Researcher: The target is a BetR N-terminal domain-containing transcription regulator from Nocardioidaceae, possibly just one domain of it: MLVGMNTFHAAAEAVAGEVRAEMARQRKTQAELATILGTTTATAGRRLDGSVPFDVVELCMVAGWLGTSPDRFTATLPTVAAS

The starting minibinder is: SEEEEEEEAEELESLADSLVAPYFKDPEDRVKVLKRLKDINEKIERTIKNPEIKFKAQILLLRVFVAAKNNLEEFDRRIDAFEKNLKIIIKESQ

The two are predicted to dock like this:
């Protein structure tokens, strides 16, 4: 069963929020994120503000960089099976 | 070319160490896991056009990777099951 666009935007923003929180705890910058992802600071910014969701490879790269598990960033999201 | 293939292999090994090292201790396992993840992610990107369904498929794939916990056989089993479900999701999302 499909979930509406409001839940998608909330999910993308929730993931970005967790990444931003961990970056803030470690004092990491958007420019450093851009370097890790191999992209521009503008593209990294769109990930961090949730307007473009991180993909699975990007989340794993961020988790490796921050020394944490990628599932930390997605722990609060509902599963597809729950809807 | 042979030089391009070697550069791609070195890039894959470096990326595997940065992406999957917390989860898979054996370097050969890391490369296998990363390659399967990248291949399936590219399939998701190519075949699922609805951005909500695509994002959820990627999150489910991430959870499969995490659940395997340094066990390549468990990863392979979970990935095979995921790919069967993905085929259904793709067909129903069309």
């Amino acid at each position: 069963m499909l979930v509406g666009m409001n839940t998608f935007h909330a999910a993308a923003e929730a993931v970005a929020g967790e990444v931003r929180a961990e970056m803030a705890r470690q004092r990491k910058t958007q420019a450093e994120l851009a370097t890790i992802l191999g992209t521009t600071t503008a593209t990294a910014g769109r990930r961090l503000d949730g307007s473009v969701p991180f993909d699975v490879v990007e989340l794993c790269m961020v988790a490796g960089w921050l020394g944490t598990s990628p599932d930390r960033f997605t722990a609060t999201l509902p599963t597809v099976a729950a809807s | 070319s042979e030089e391009e293939e070697e550069e791609e292999a070195e890039e894959l090994e470096s990326l595997a160490d940065s992406l999957v090292a917390p989860y898979f201790k054996d370097p050969e396992d890391r490369v296998k896991v990363l390659k399967r993840l990248k291949d399936i992610n590219e399939k998701i990107e190519r075949t699922i056009k609805n951005p909500e369904i695509k994002f959820k498929a990627q999150i489910l794939l991430l959870r499969v990777f995490v659940a395997a916990k340094n066990n390549l056989e468990e990863f392979d089993r979970r990935i095979d099951a995921f790919e069967k479900n993905l085929k259904i999701i793709i067909k129903e999302s069309q």

Where is the site?

Modeller: It is largely nonpolar, spanning target F8, P53, V56, L59, C60, M61, P70 and L77, with acidic D55 alongside. Every structure and binding outcome here comes from computation, not experiment.

Researcher: Does mutating the binder with L15R and L34K hurt or help?

Modeller: It hurts predicted binding badly. Binder L15 rests against target M61, while L34 has no steady contact. The mutant has no reliable pose, so neither new charge can be singled out.

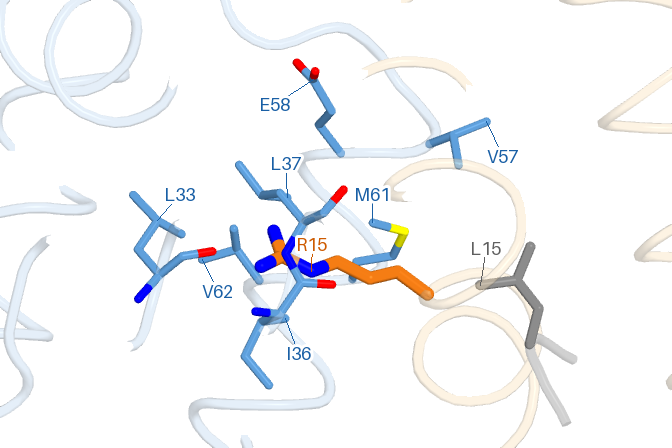
Binder L15R, overlaid on the parent's pose near target L37, V57 and M61, with old side chain gray, new orange and target blue. These views use one predicted model apiece and draw its polar contacts as dashes; the text follows the consensus of the predictions, so the two can differ.

Researcher: Would F55W, L62Q and R63N be preferred over the parent?

Modeller: No, the parent is predicted to bind far better. Binder F55 contacts target F8, A11, P53 and L77, L62 contacts V56, L59 and P70, and R63 is peripheral. No convincing pose remains, perhaps because one hydrophobic anchor grows while another turns polar.

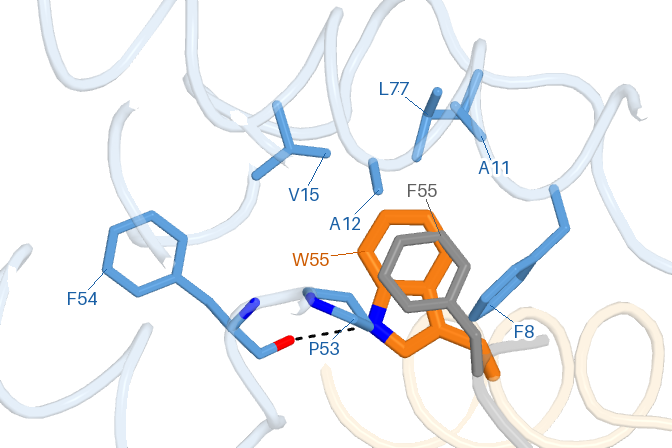
Binder F55W near target F8, A11, P53 and L77.

Researcher: What is the expected effect of S18I, V20G and A21G?

Modeller: They should enhance binding, and this becomes the parent. Binder S18 only grazes target G64, whereas I18 packs against I36 and M61. Positions 20 and 21 make no steady contact either way. Added hydrophobic packing is the likely reason, though isoleucine isn't tested alone.

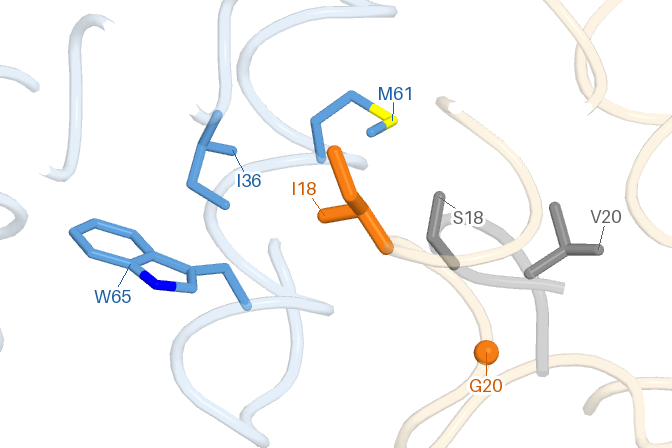
Binder S18I and V20G with target I36, M61 and W65.

Researcher: Up, down or flat after L15G and L61R?

Modeller: Sharply down in the prediction, with no trustworthy pose. The binder's leucines cover target M61 and V56 respectively. Glycine removes one side chain, and arginine probably puts charge against a nonpolar surface.

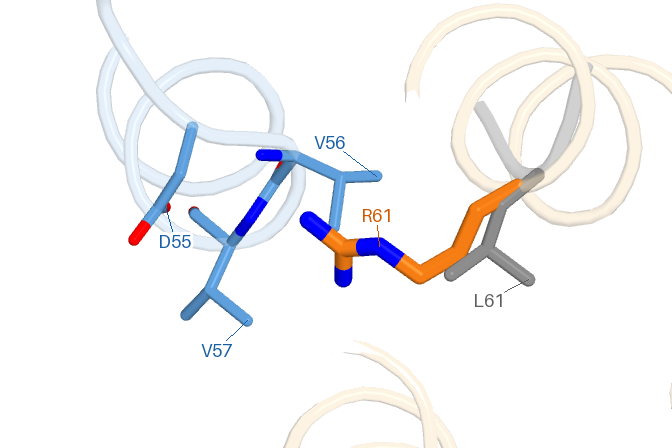
Binder L61R, overlaid on the parent's pose near target D55, V56 and V57.

Researcher: Are P51L, E52T and V66M worth it?

Modeller: Probably not; predicted binding falls steeply. Binder L51 keeps proline's contact with target F8. T52 loses glutamate's F8 contact but hydrogen-bonds to G4's backbone, and M66 adds S69 to P70 and D71. Binder Y23 loses its hydrogen bond to S69. These shifts don't readily explain so large a drop.

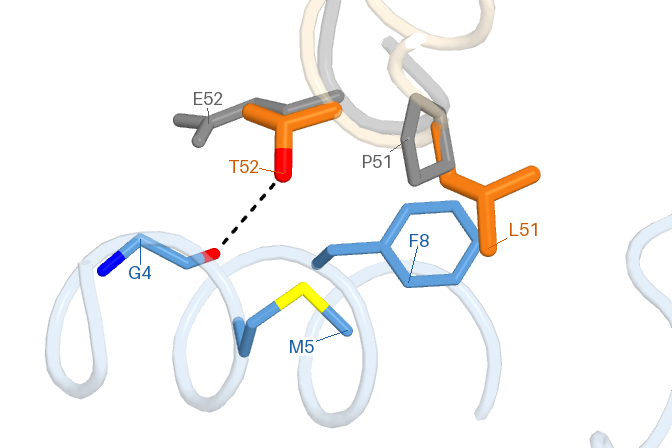
Binder E52T and P51L near target G4, M5 and F8.

Researcher: Do L19E and E52Y help or hurt?

Modeller: They hurt, by prediction. Binder L19 packs against target C60, but glutamate, poorly suited to that nonpolar spot, makes no steady contact. Y52 keeps target G4 and loses F8. Either loss could matter.

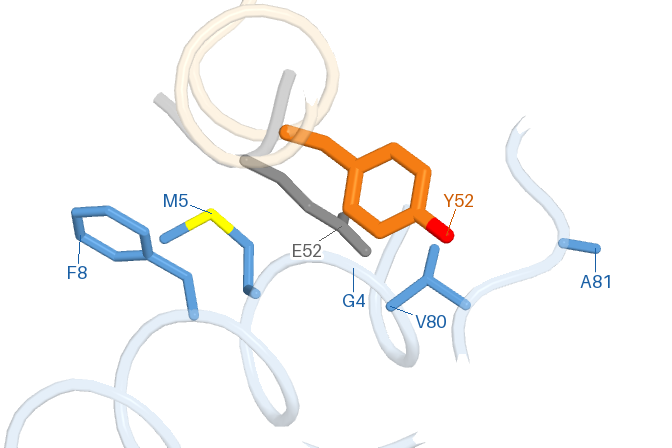
Binder E52Y near target G4, M5 and F8.

Researcher: Would P22Q with N41E beat the parent?

Modeller: No; neither is predicted to bind better, so the parent stays. Binder Q22 gains a hydrogen bond to target T68's backbone. E41 trades asparagine's hydrogen bond with target D55 for one to V56's backbone, and brings like charges together. Gains and losses may cancel.

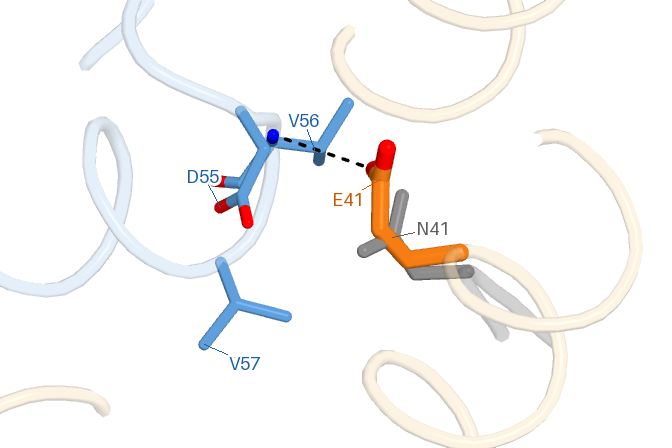
Binder N41E near target D55, V56 and V57.

Researcher: What should I expect from L15R alone?

Modeller: Better predicted binding, and it is carried forward. Like leucine, binder R15 lies against target M61, but it also hydrogen-bonds to L37's backbone. Arginine's long stem can pack while its tip reaches a carbonyl. The earlier collapse may therefore reflect L34K, although the parent has changed since.

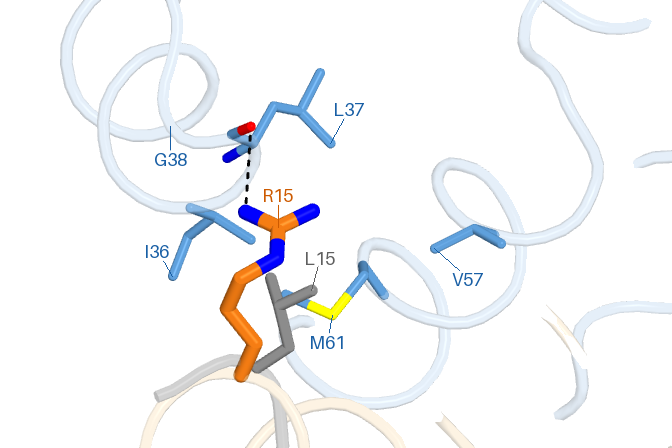
Binder L15R near target I36, L37 and M61.

Researcher: K38R with E52D: up, down or flat?

Modeller: Down, as modelled. Binder K38 packs on target V57, which arginine only brushes. The shorter D52 meets target T7 instead of F8. Both mutations keep their charge, suggesting shape and reach matter.

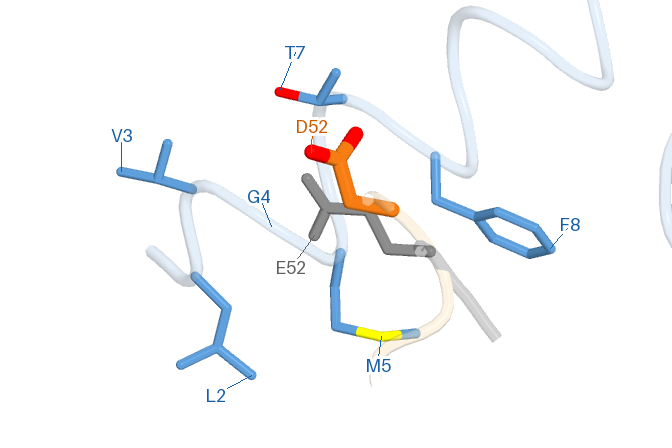
Binder E52D near target T7 and F8.

Researcher: Is S14K with N41S worthwhile?

Modeller: Probably, yes. A gain is predicted, making this the parent. Binder position 14 has no steady contact either way. S41 gives up asparagine's hydrogen bond to target D55 and most of its packing, while binder Q58 gains a bond to V56's backbone. Serine may let the helices settle closer, but neither mutation is isolated.

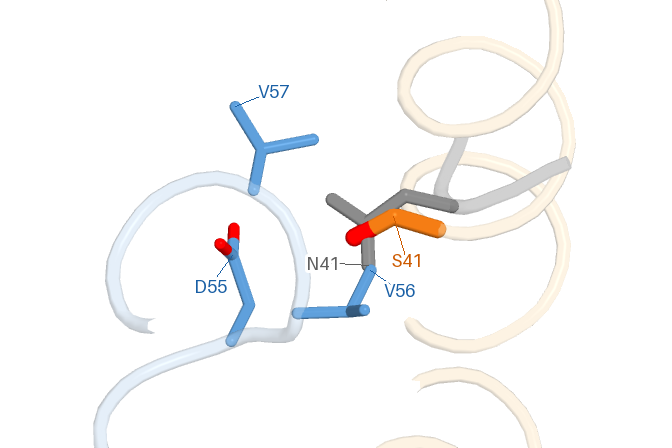
Binder N41S near target D55, V56 and V57.

Researcher: Do E52A, Q58V and I59F hurt or help?

Modeller: They hurt the prediction greatly. Binder A52 loses target F8, and V58 still touches V56 but cannot make glutamine's side-chain hydrogen bond. F59 extends from target L77 to T74 and V80, evidently without compensating.

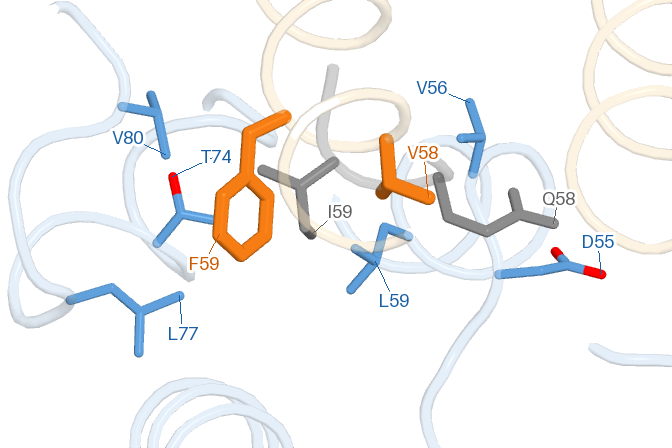
Binder I59F and Q58V near target D55, V56, T74 and L77.

Researcher: Would I48L with N85K be preferable?

Modeller: No, predicted binding is about equal, and the parent stays. Neither binder position steadily touches the target, before or after.

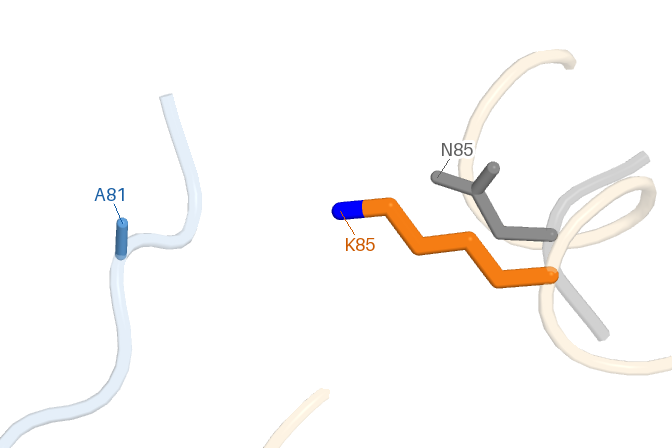
Binder N85K with target A81.

Researcher: What is the expected effect of L34K alone?

Modeller: It should diminish binding greatly. Binder L34 only skims target V57, and lysine skims V57 and M61, yet binder R15 loses both its L37 hydrogen bond and its M61 packing. Leucine may support that arrangement, which a nearby positive charge disturbs.

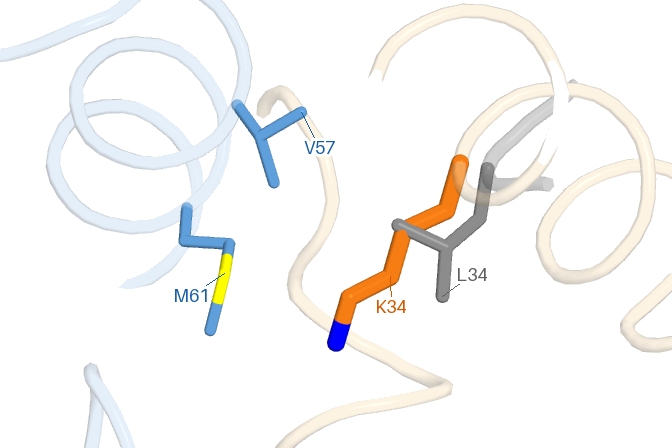
Binder L34K near target V57 and M61.

Researcher: Up, down or flat for I88K?

Modeller: Flat, by prediction, so it isn't kept. In the binder's fourth helix, neither side chain has a steady target contact.

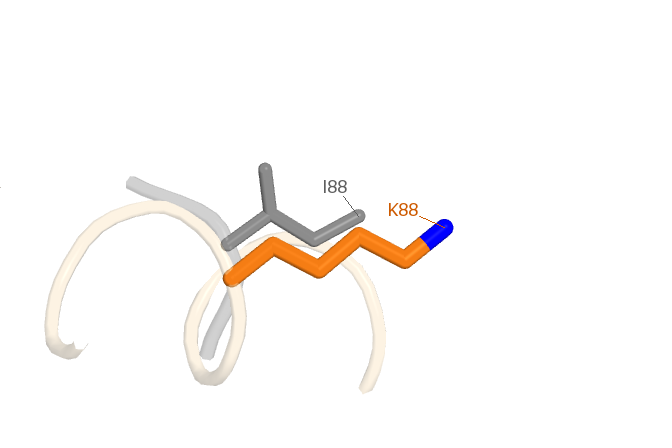
Binder I88K, with no target residue close enough to draw.

Researcher: Is L61F worth making?

Modeller: Probably not; binding is predicted to fall. Binder leucine and phenylalanine both pack against target V56, so the contacts don't explain it. The rigid ring may fit less well.

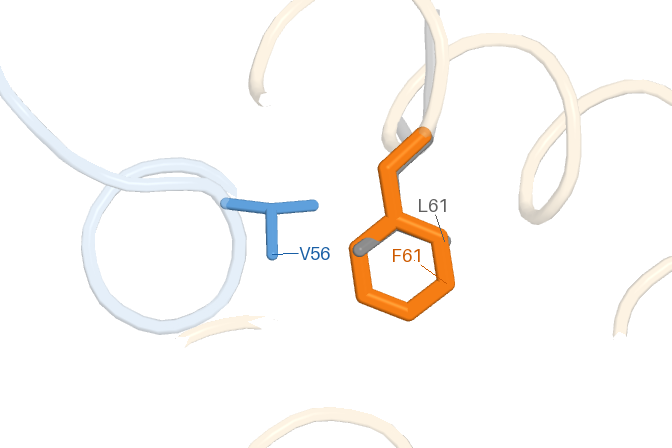
Binder L61F beside target V56.

Researcher: Do L19F, R63M and F65Q help or hurt?

Modeller: They are predicted to hurt. Binder F19 keeps target C60 but loses M61, polar Q65 largely gives up phenylalanine's C60 packing, and position 63 stays peripheral. Thinner hydrophobic cover around C60 is a plausible cause.

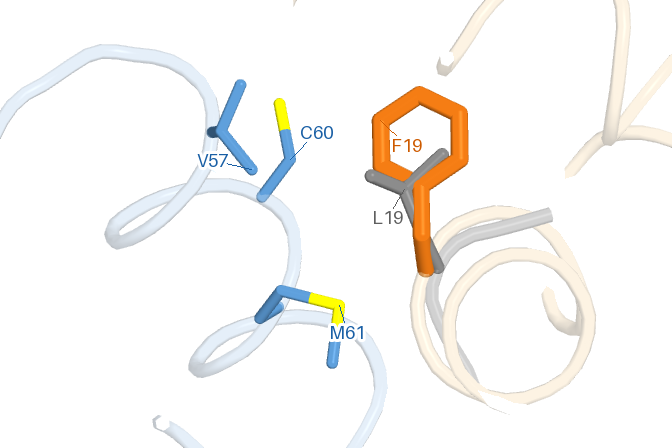
Binder L19F near target V57, C60 and M61.

Researcher: Would E52K, F55Q and L62F be preferred?

Modeller: No, the parent's predicted binding is far stronger. Binder K52 hardly reaches target F8, and Q55 loses A11, A12 and L77. F62 adds target C60 and T74, but binder R15 loses its hydrogen bond. Shedding the aromatic anchor may contribute.

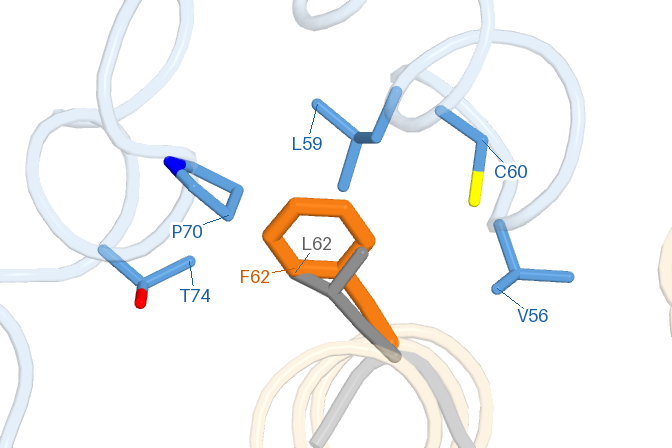
Binder L62F near target V56, L59, C60, P70 and T74.

Researcher: What should L61M do?

Modeller: It is expected to diminish binding. Methionine retains the binder's contact with target V56, so again the contacts give no reason. With phenylalanine also worse, leucine's branched shape seems to matter beyond hydrophobicity.

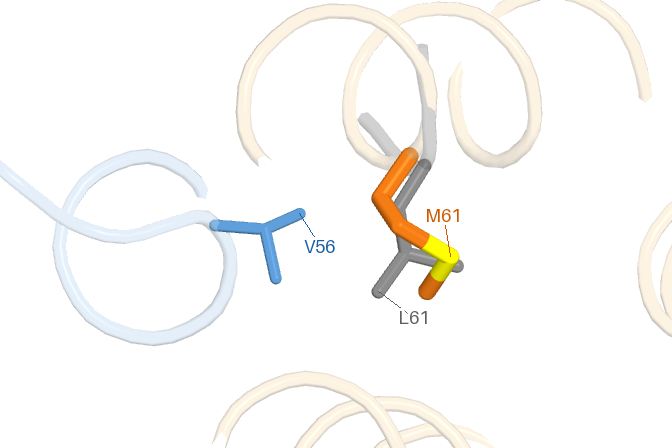
Binder L61M beside target V56.

Researcher: Which design comes out best?

Modeller: The one carrying S14K, L15R, S18I, V20G, A21G and N41S, with a confident modelled interface and far better predicted binding than the start: SEEEEEEEAEELEKRADILGGPYFKDPEDRVKVLKRLKDISEKIERTIKNPEIKFKAQILLLRVFVAAKNNLEEFDRRIDAFEKNLKIIIKESQ

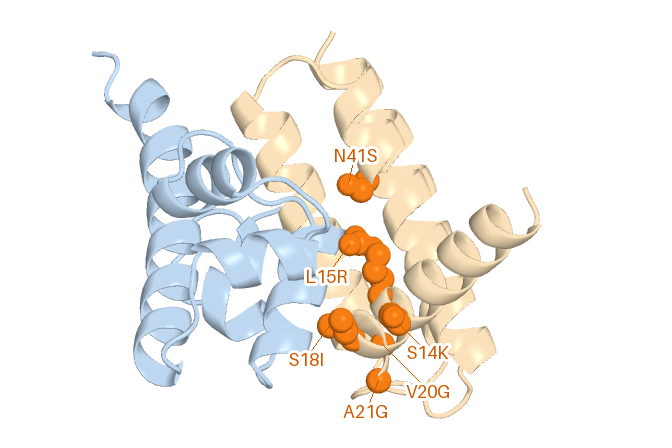
The final complex, target pale blue and binder pale orange, with side chains changed from the start as orange spheres.

Researcher: So what does this target want?

Modeller: The predictions favor well-fitted hydrophobic packing with a few hydrogen bonds to the target's backbone. On the binder's third helix, that means aromatic F55 against target F8, P53 and L77, leucines 61 and 62 against V56, F65 against C60, and V66 against P70. Binder Q58 bonds to target V56, while P51 and E52 flank F8.

On the first helix, they favor aliphatic I18 and L19 around target M61, with R15 reaching the backbone of I36 and L37. They disfavor lysine at binder 34 and phenylalanine or methionine at 61. Polar replacements at 19, 55, 62 and 65, and any change at 52, also look risky, though those appear only alongside other mutations.